Designing a minibinder against a trigger factor domain protein

A single tryptophan sits among the methionines, leucines and isoleucines of this largely helical site, with charged residues around its edges. The target is a trigger factor C-terminal domain-containing protein from Candidatus Saccharibacteria, and the binder has 69 residues and three helices. Every complex here is a model, and every binding outcome is predicted rather than measured.

Target sequence: MENILDSDINSLPLTPVAEELSLEAKVAEARQRAEVADIASIPGWPRIKEQMKQDALNLRLHRDLEFGPNDSDEKVGKEVRSRLLMAQWIEKYIERIEGAVLAVEVMTKEAEDEQQS

Starting binder: GRKRYIFYKFKEFFRDFLRFLRNNPDLFRSLFGLDDEDDEELEELLDDIYDFFRDFTRRFEVLFLEDED

Folding the sequences together gives this model.
């Protein structure tokens, strides 16, 4: 349960279906990755990334949740699970952004190689 | 401009998460142990997640739109 989002996020239809994907679809996918990679190009990104990491850590470790002796297990469970979910999403976004930077370089070189052959 | 468009795209990924949860309510209920018939409980939890990410992304707006470079 630590990675509630892994199987479900990976199944999100955020990318085009590859079967119908010709050159146009490959270009659209590359463009979307370039847009994600652009997030890392702003001057403030290193500071934003560090703050996102701290926020995710605080969500995972935040001990001042509103737990009283009369709080139901359901309320406590919902708060803990929602904080975990938000932390996981923040962490996965950091990975996605930084992975997109590397992927843009690779896909650009692959497109050039395919055009030449 | 470009920085505002980039900030919009940054926020869009958090909105995609909320859209995913809304489009998969049975999964979401399963993850949180929610009642099958009580959509108000589901929407309350989604509103809490939305409020968190709205406030979260607002904190970064200045860093995205900084014009000191």
């Amino acid at each position: 349960m630590e990675n509630i989002l892994d199987s479900d996020i990976n199944s999100l239809p955020l990318t085009p279906v590859a079967e119908e994907l010709s050159l146009e679809a490959k270009v659209a996918e590359a463009r979307q990755r370039a847009e994600v990679a652009d997030i890392a190009s702003i001057p403030g990104w290193p500071r934003i990334k560090e703050q996102m990491k701290q926020d995710a850590l605080n969500l995972r470790l935040h001990r001042d949740l509103e737990f009283g002796p009369n709080d139901s297990d359901e309320k406590v469970g919902k708060e803990v699970r929602s904080r975990l979910l938000m932390a996981q999403w923040i962490e996965k976004y950091i990975e996605r952004i930084e992975g997109a930077v590397l992927a843009v370089e690779v896909m650009t070189k692959e497109a050039e190689d395919e055009q030449q052959s | 401009g470009r920085k505002r468009y980039i900030f919009y795209k940054f926020k869009e990924f958090f909105r995609d998460f909320l859209r995913f949860l809304r489009n998969n309510p049975d999964l979401f209920r399963s993850l949180f142990g929610l009642d099958d018939e009580d959509d108000e409980e589901l929407e309350e939890l989604l509103d809490d997640i939305y409020d968190f990410f709205r406030d979260f992304t607002r904190r970064f707006e200045v860093l995205f739109l900084e014009d000191e470079d």

Each round applies mutations to the template, the best binder so far, beginning with this one. Because they come in groups, no single mutation can be assigned the outcome.

1. G33Q changes a loop glycine that grazes target R81. E41Y replaces a helix 3 glutamate that forms a salt bridge with target K78 but lies near the like-charged E74. How does the variant compare with the template? Its predicted affinity falls short. Q33 finds no lasting partner, and Y41 rests against target K78 without a charge to pair with it. The bridge may be worth more than relief from the repulsion.

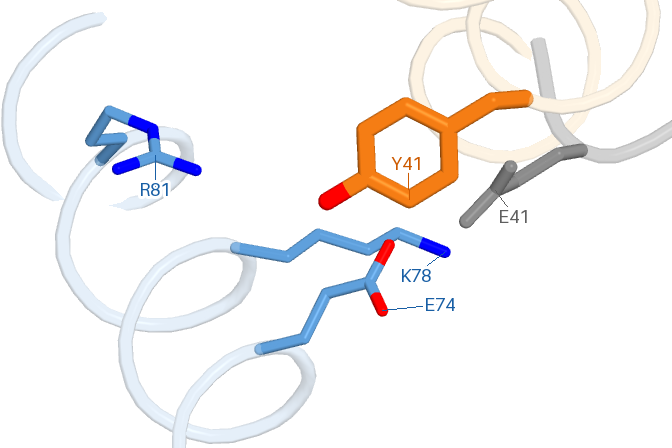
E41Y beside target E74, K78 and R81, with the old side chain gray, the new one orange and target residues blue. Here and below, any dashes link polar atoms that lie close in one sampled model; some don't hold up in repeat predictions, and the text doesn't count them.

2. Y5F removes a helix 1 hydrogen bond to target E35, F53L shrinks a helix 3 residue touching target M86, W89 and I90, and D69P alters the free tail. Does this tend to improve or spoil binding? It tends to spoil it in the model. F5 loses contact and L53 reaches only target M86, suggesting that leucine is too small here.

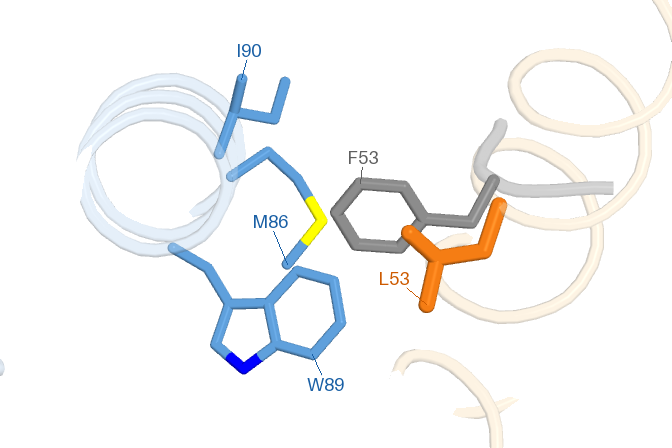
F53L with target M86, W89 and I90.

3. F13L changes a helix 1 contact with target Y93, L27M a helix 2 residue off the interface, and F56I a helix 3 contact with target M52, D55 and I90. Is the binder stickier? No, it is predicted to be less sticky. L13 gains neighbors, including target V36, I39 and I97, but I56 only skims target D55 and I90. Losing the ring at 56 probably outweighs the gain.

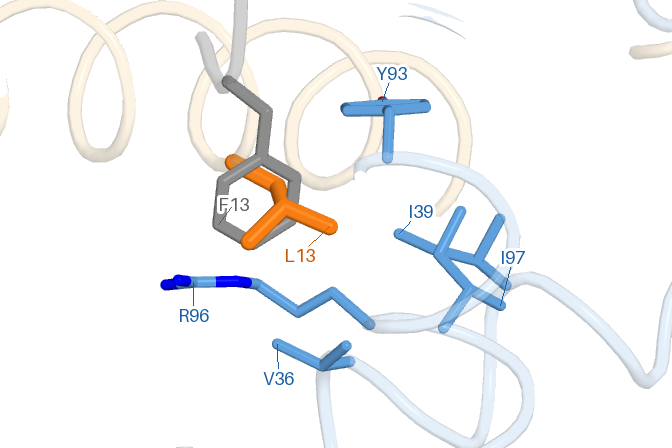
F13L with target V36, I39, Y93, R96 and I97.

4. F17L alters a helix 1 ring against target L5, L85 and W89. It comes with F56Q, at the contact with target M52, D55 and I90, and L63K, where helix 3 meets target R47 and I48. Stronger binder, weaker binder or no change? Much weaker, by prediction, with no reliable placement on the target. Polar groups may suit these greasy contacts poorly, and lysine could repel target R47.

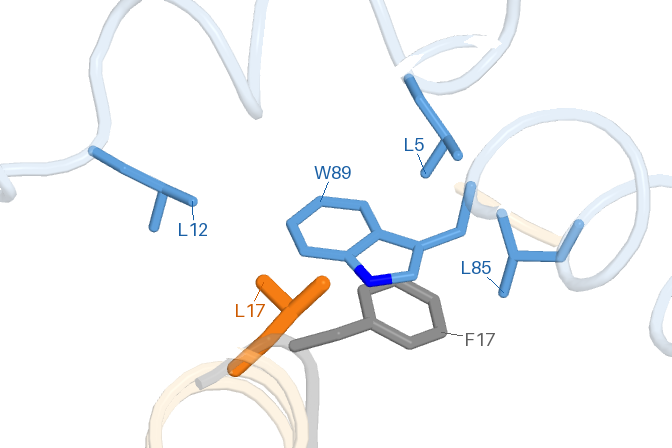
F17L, laid onto the earlier design's pose, with target L5, L12, L85 and W89.

5. F17I again replaces the ring beside target W89. In helix 3, F52Y adds a hydroxyl near target L59, M86 and I90, and R59S removes a salt bridge to target D55. Is this harmful or helpful? It is predicted to be very harmful, and the modeled arrangement is too uncertain to read. Plausible costs are the lost ring, the lost bridge and a hydroxyl among nonpolar neighbors.

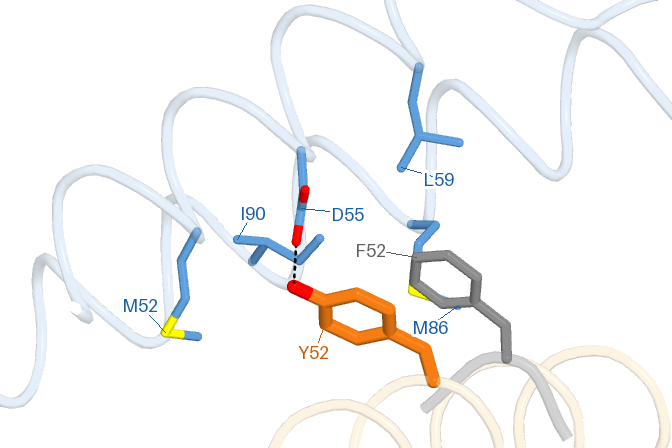
F52Y with target M52, D55, L59, M86 and I90.

6. Consider F53Q, F56L and F64V, all in helix 3. The old rings cover target M86, W89 and I90, then M52, D55 and I90, then I39, I42 and I48. Is binding raised, lowered or preserved? Predicted binding drops sharply, leaving no trustworthy complex. Removing these rings together probably strips away too much hydrophobic surface.

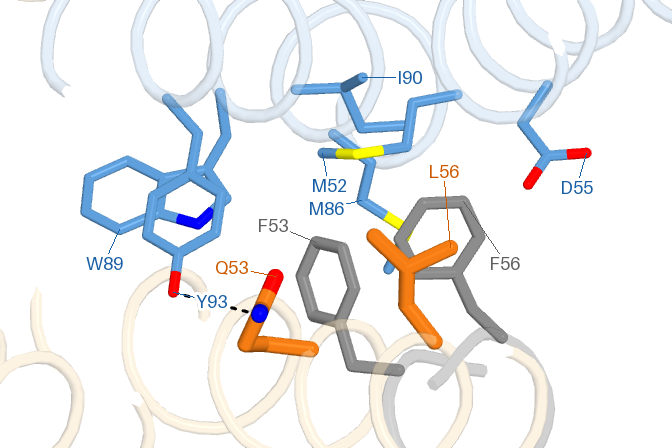
F56L and F53Q with target M52, D55, M86, W89, I90 and Y93.

7. I6A trims a helix 1 contact with target D38, I39 and I42, while F60M replaces a helix 3 ring against target I48, Q51 and M52. How does affinity compare with the template's? The computed affinity is lower. The binder settles differently, with A6 just brushing target I39 and I42 and M60 keeping only target Q51. Alanine likely leaves its patch underfilled.

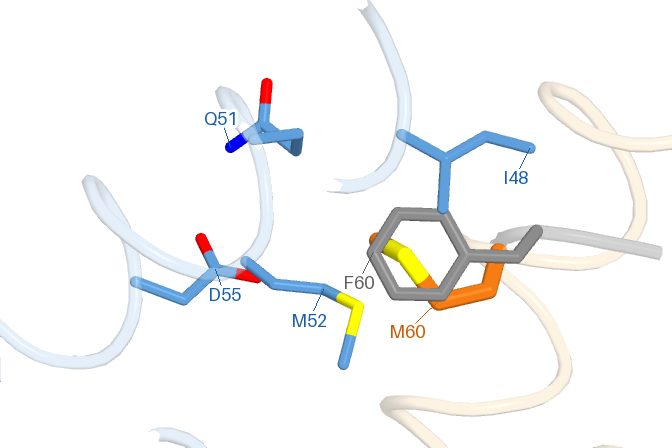
F60M with target I48, Q51, M52 and D55.

8. F13G and F14M replace helix 1 rings that touch target Y93 and, for F14, W89. F32Y alters a helix 2 residue lying along target R81, S82 and L85. Does this improve or spoil binding? The prediction is an improvement, and the variant becomes the template. Y32 adds a hydrogen bond to target S82 and contact with K78, while binder L31 takes over a backbone hydrogen bond with target R81. M14 keeps target Y93, and G13 makes little contact. Tyrosine plausibly suits this polar edge because it both covers surface and hydrogen bonds.

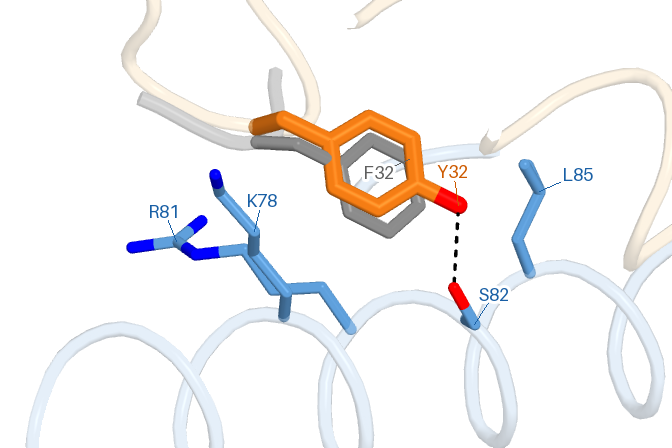
F32Y with target K78, R81, S82 and L85.

9. I6V shortens the contact with target D38, I39 and I42, and F17M replaces the ring against target L5, L85 and W89. Is this binder stickier? No, less sticky in the model. The binder shifts, V6 loses target D38, and M17 trades target L5 and L85 for Y93. Binder L31 also lets go of target R81 and L85, so the original side chains may help hold both helices in register.

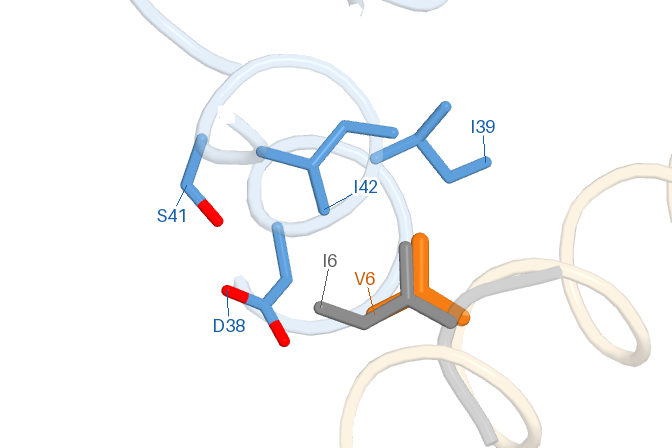
I6V with target D38, I39, S41 and I42.

10. M14F restores a ring beside target Y93. L31E charges a helix 2 residue touching target I4, R81 and L85, and F53W enlarges the contact with target M86, W89 and I90. Stronger, weaker or unchanged? Weaker, as predicted. F14 regains target W89, but E31 merely grazes target K92 and W53 has no steady partner. With leucine also losing contacts at 53, phenylalanine appears to be the fitting size.

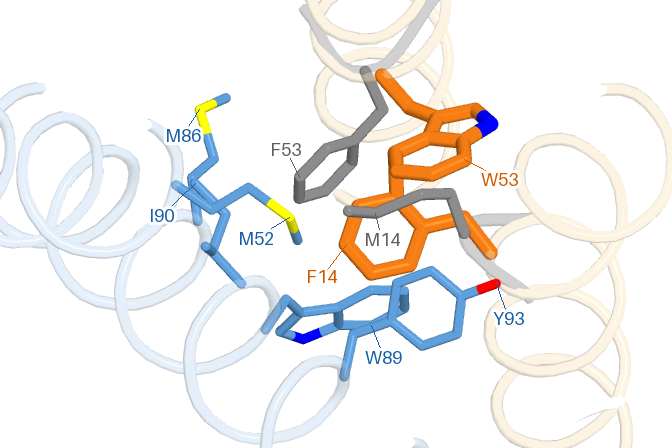
M14F and F53W with target M52, M86, W89, I90 and Y93.

11. M14H changes the contact with target Y93, L34H a loop residue skimming target K78, and F56Y the ring over target M52, D55 and I90. Harmful or helpful? The model finds it harmful. H14 and Y56 keep those neighbors, and H34 and Y56 add hydrogen bonds to target R81 and D55, respectively. However, binder F17 loses target L85 and binder L31 its bond with target R81. The contacts do not clearly explain the result.

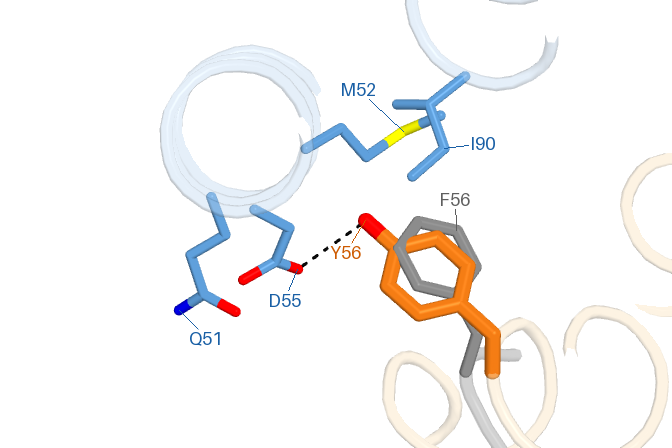
F56Y with target Q51, M52, D55 and I90.

12. Consider F17H, against target L5, L85 and W89, with F52N, against target L59, M86 and I90. Do they raise, lower or preserve binding? They lower predicted binding greatly, and no dependable docking emerges. Both positions face nonpolar side chains, which probably cannot repay polar groups for the water they give up.

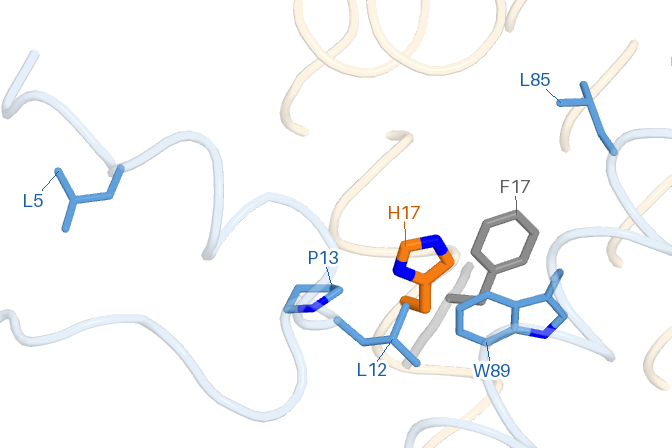
F17H with target L5, L12, P13, L85 and W89.

13. F52L replaces the ring on target L59, M86 and I90, and F60I the ring on target I48, Q51 and M52. How does this variant compare? It outperforms the template in predicted affinity and replaces it. L52 moves to target S82 and R83, while I60 keeps only target Q51. Binder F10 gains target I97, M14 exchanges target Y93 for W89, and Y32 picks up the backbone bond with target R81. Smaller nonpolar residues may let the helices seat better, though the contacts alone do not establish this.

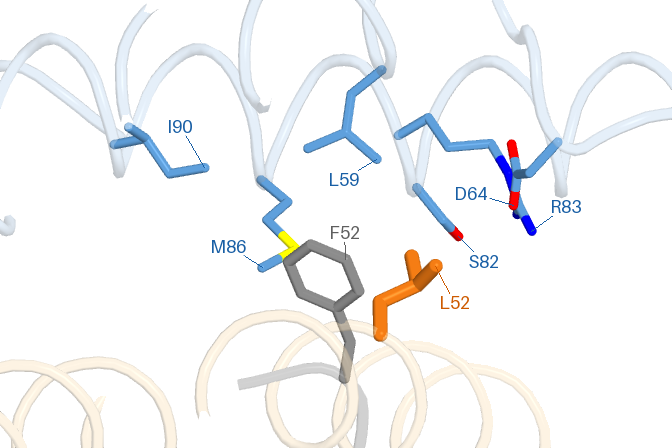
F52L with target L59, D64, S82, R83, M86 and I90.

14. F17M changes the ring now against target L85 and W89, F20E a helix 1 residue off the interface, and L45A a helix 3 contact with target K78. Does this improve or spoil binding? It is expected to spoil it. M17 leaves target L85 for a stretch from W89 to R96, A45 loses contact, and binder F53 releases target W89. As in round 9, methionine seems to anchor this spot less well.

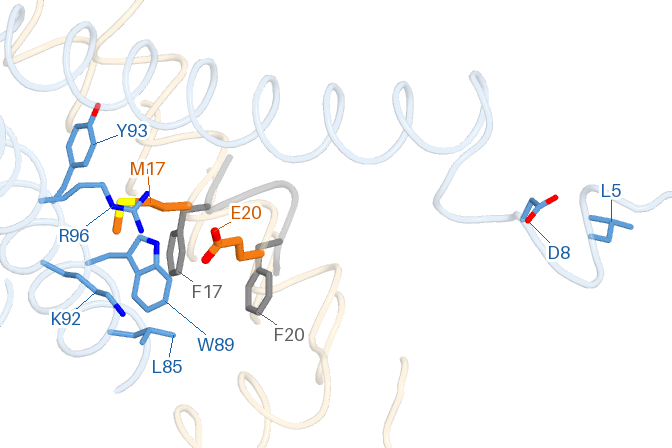
F17M and F20E with target L5, D8, L85, W89, K92, Y93 and R96.

15. I6V shortens the contact with target D38, I39 and I42, E41D shortens the bridge to target K78, and I60R puts a charge beside target Q51. Is the binder stickier? No, it is predicted to be far less sticky, with no credible bound position. Aspartate may reach the lysine poorly, and arginine may be unwelcome near target I48 and M52.

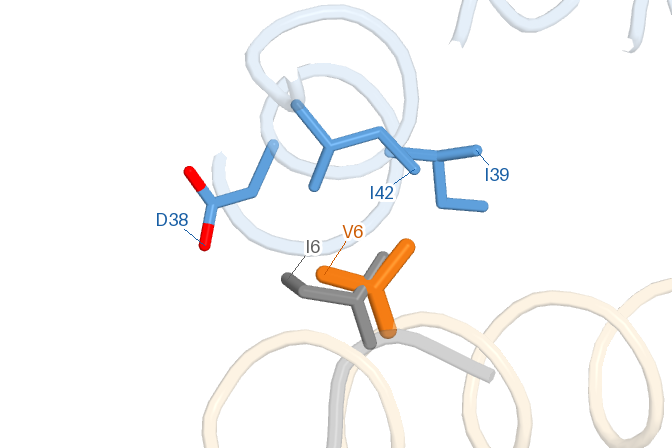
I6V with target D38, I39 and I42.

16. L21F enlarges a helix 1 residue grazing target L85, R59K changes the salt bridge to target D55, and E68D shortens an unengaged tail residue. Stronger, weaker or unchanged? The prediction is weaker. The binder repositions, none of the new residues holds a contact, and binder F17 loses target L85. Lysine keeps the charge but may lack the reach of arginine.

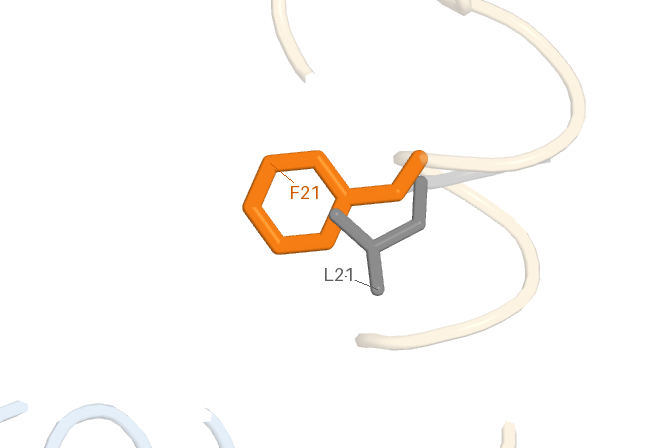
L21F, with the old binder laid onto the new pose and no target residue near enough to draw.

17. F20E, off the interface, now accompanies R59K at the bridge to target D55. Harmful or helpful? Harmful, in the model. E20 still has no partner, K59 only brushes target D55, and the binder again moves, drawing F17 off target L85. The repeated loss of the bridge points to a need for arginine, although F20E could disturb the binder's own fold.

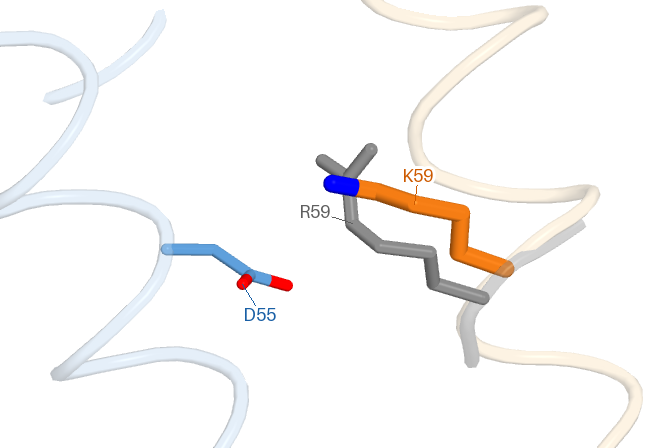
R59K with target D55.

The best design comes from round 13. It carries F13G, F14M, F32Y, F52L and F60I, has a confidently modeled interface, and is predicted to bind far better than the start.

Final binder: GRKRYIFYKFKEGMRDFLRFLRNNPDLFRSLYGLDDEDDEELEELLDDIYDLFRDFTRRIEVLFLEDED

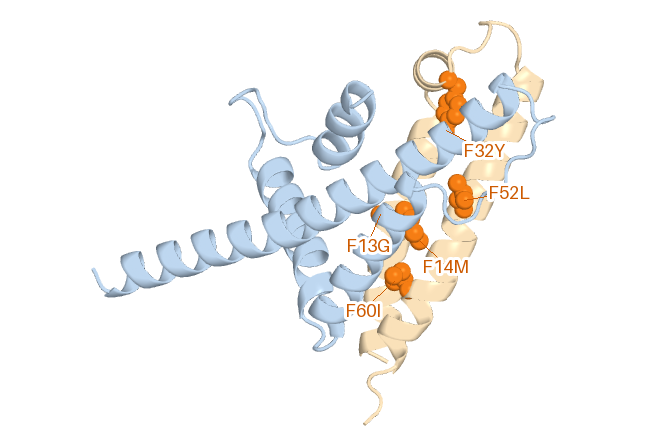
The final complex, with the target pale blue, the binder pale orange and side chains that differ from the start as orange spheres.

The predictions favor a hydrophobic center with phenylalanine at binder positions 17, 53 and 56, covering target L85, W89, M86, I90 and M52. Binder I6, F10, L63 and F64 extend that cover across target I39, I42, I48 and Y93. Rings are not needed everywhere: the favored design has glycine at 13, methionine at 14, leucine at 52 and isoleucine at 60.

At the edges, the models favor tyrosine at binder position 32, hydrogen bonding to target S82, and long charged side chains: binder R59 with target D55, and binder E41 with target K78. Binder R2, K9 and E66, never varied, pair with target D38, E35 and R47. On this evidence, avoid polar or charged residues on the hydrophobic face, smaller residues at 6, replacements for the central phenylalanines, and shortened salt bridge partners.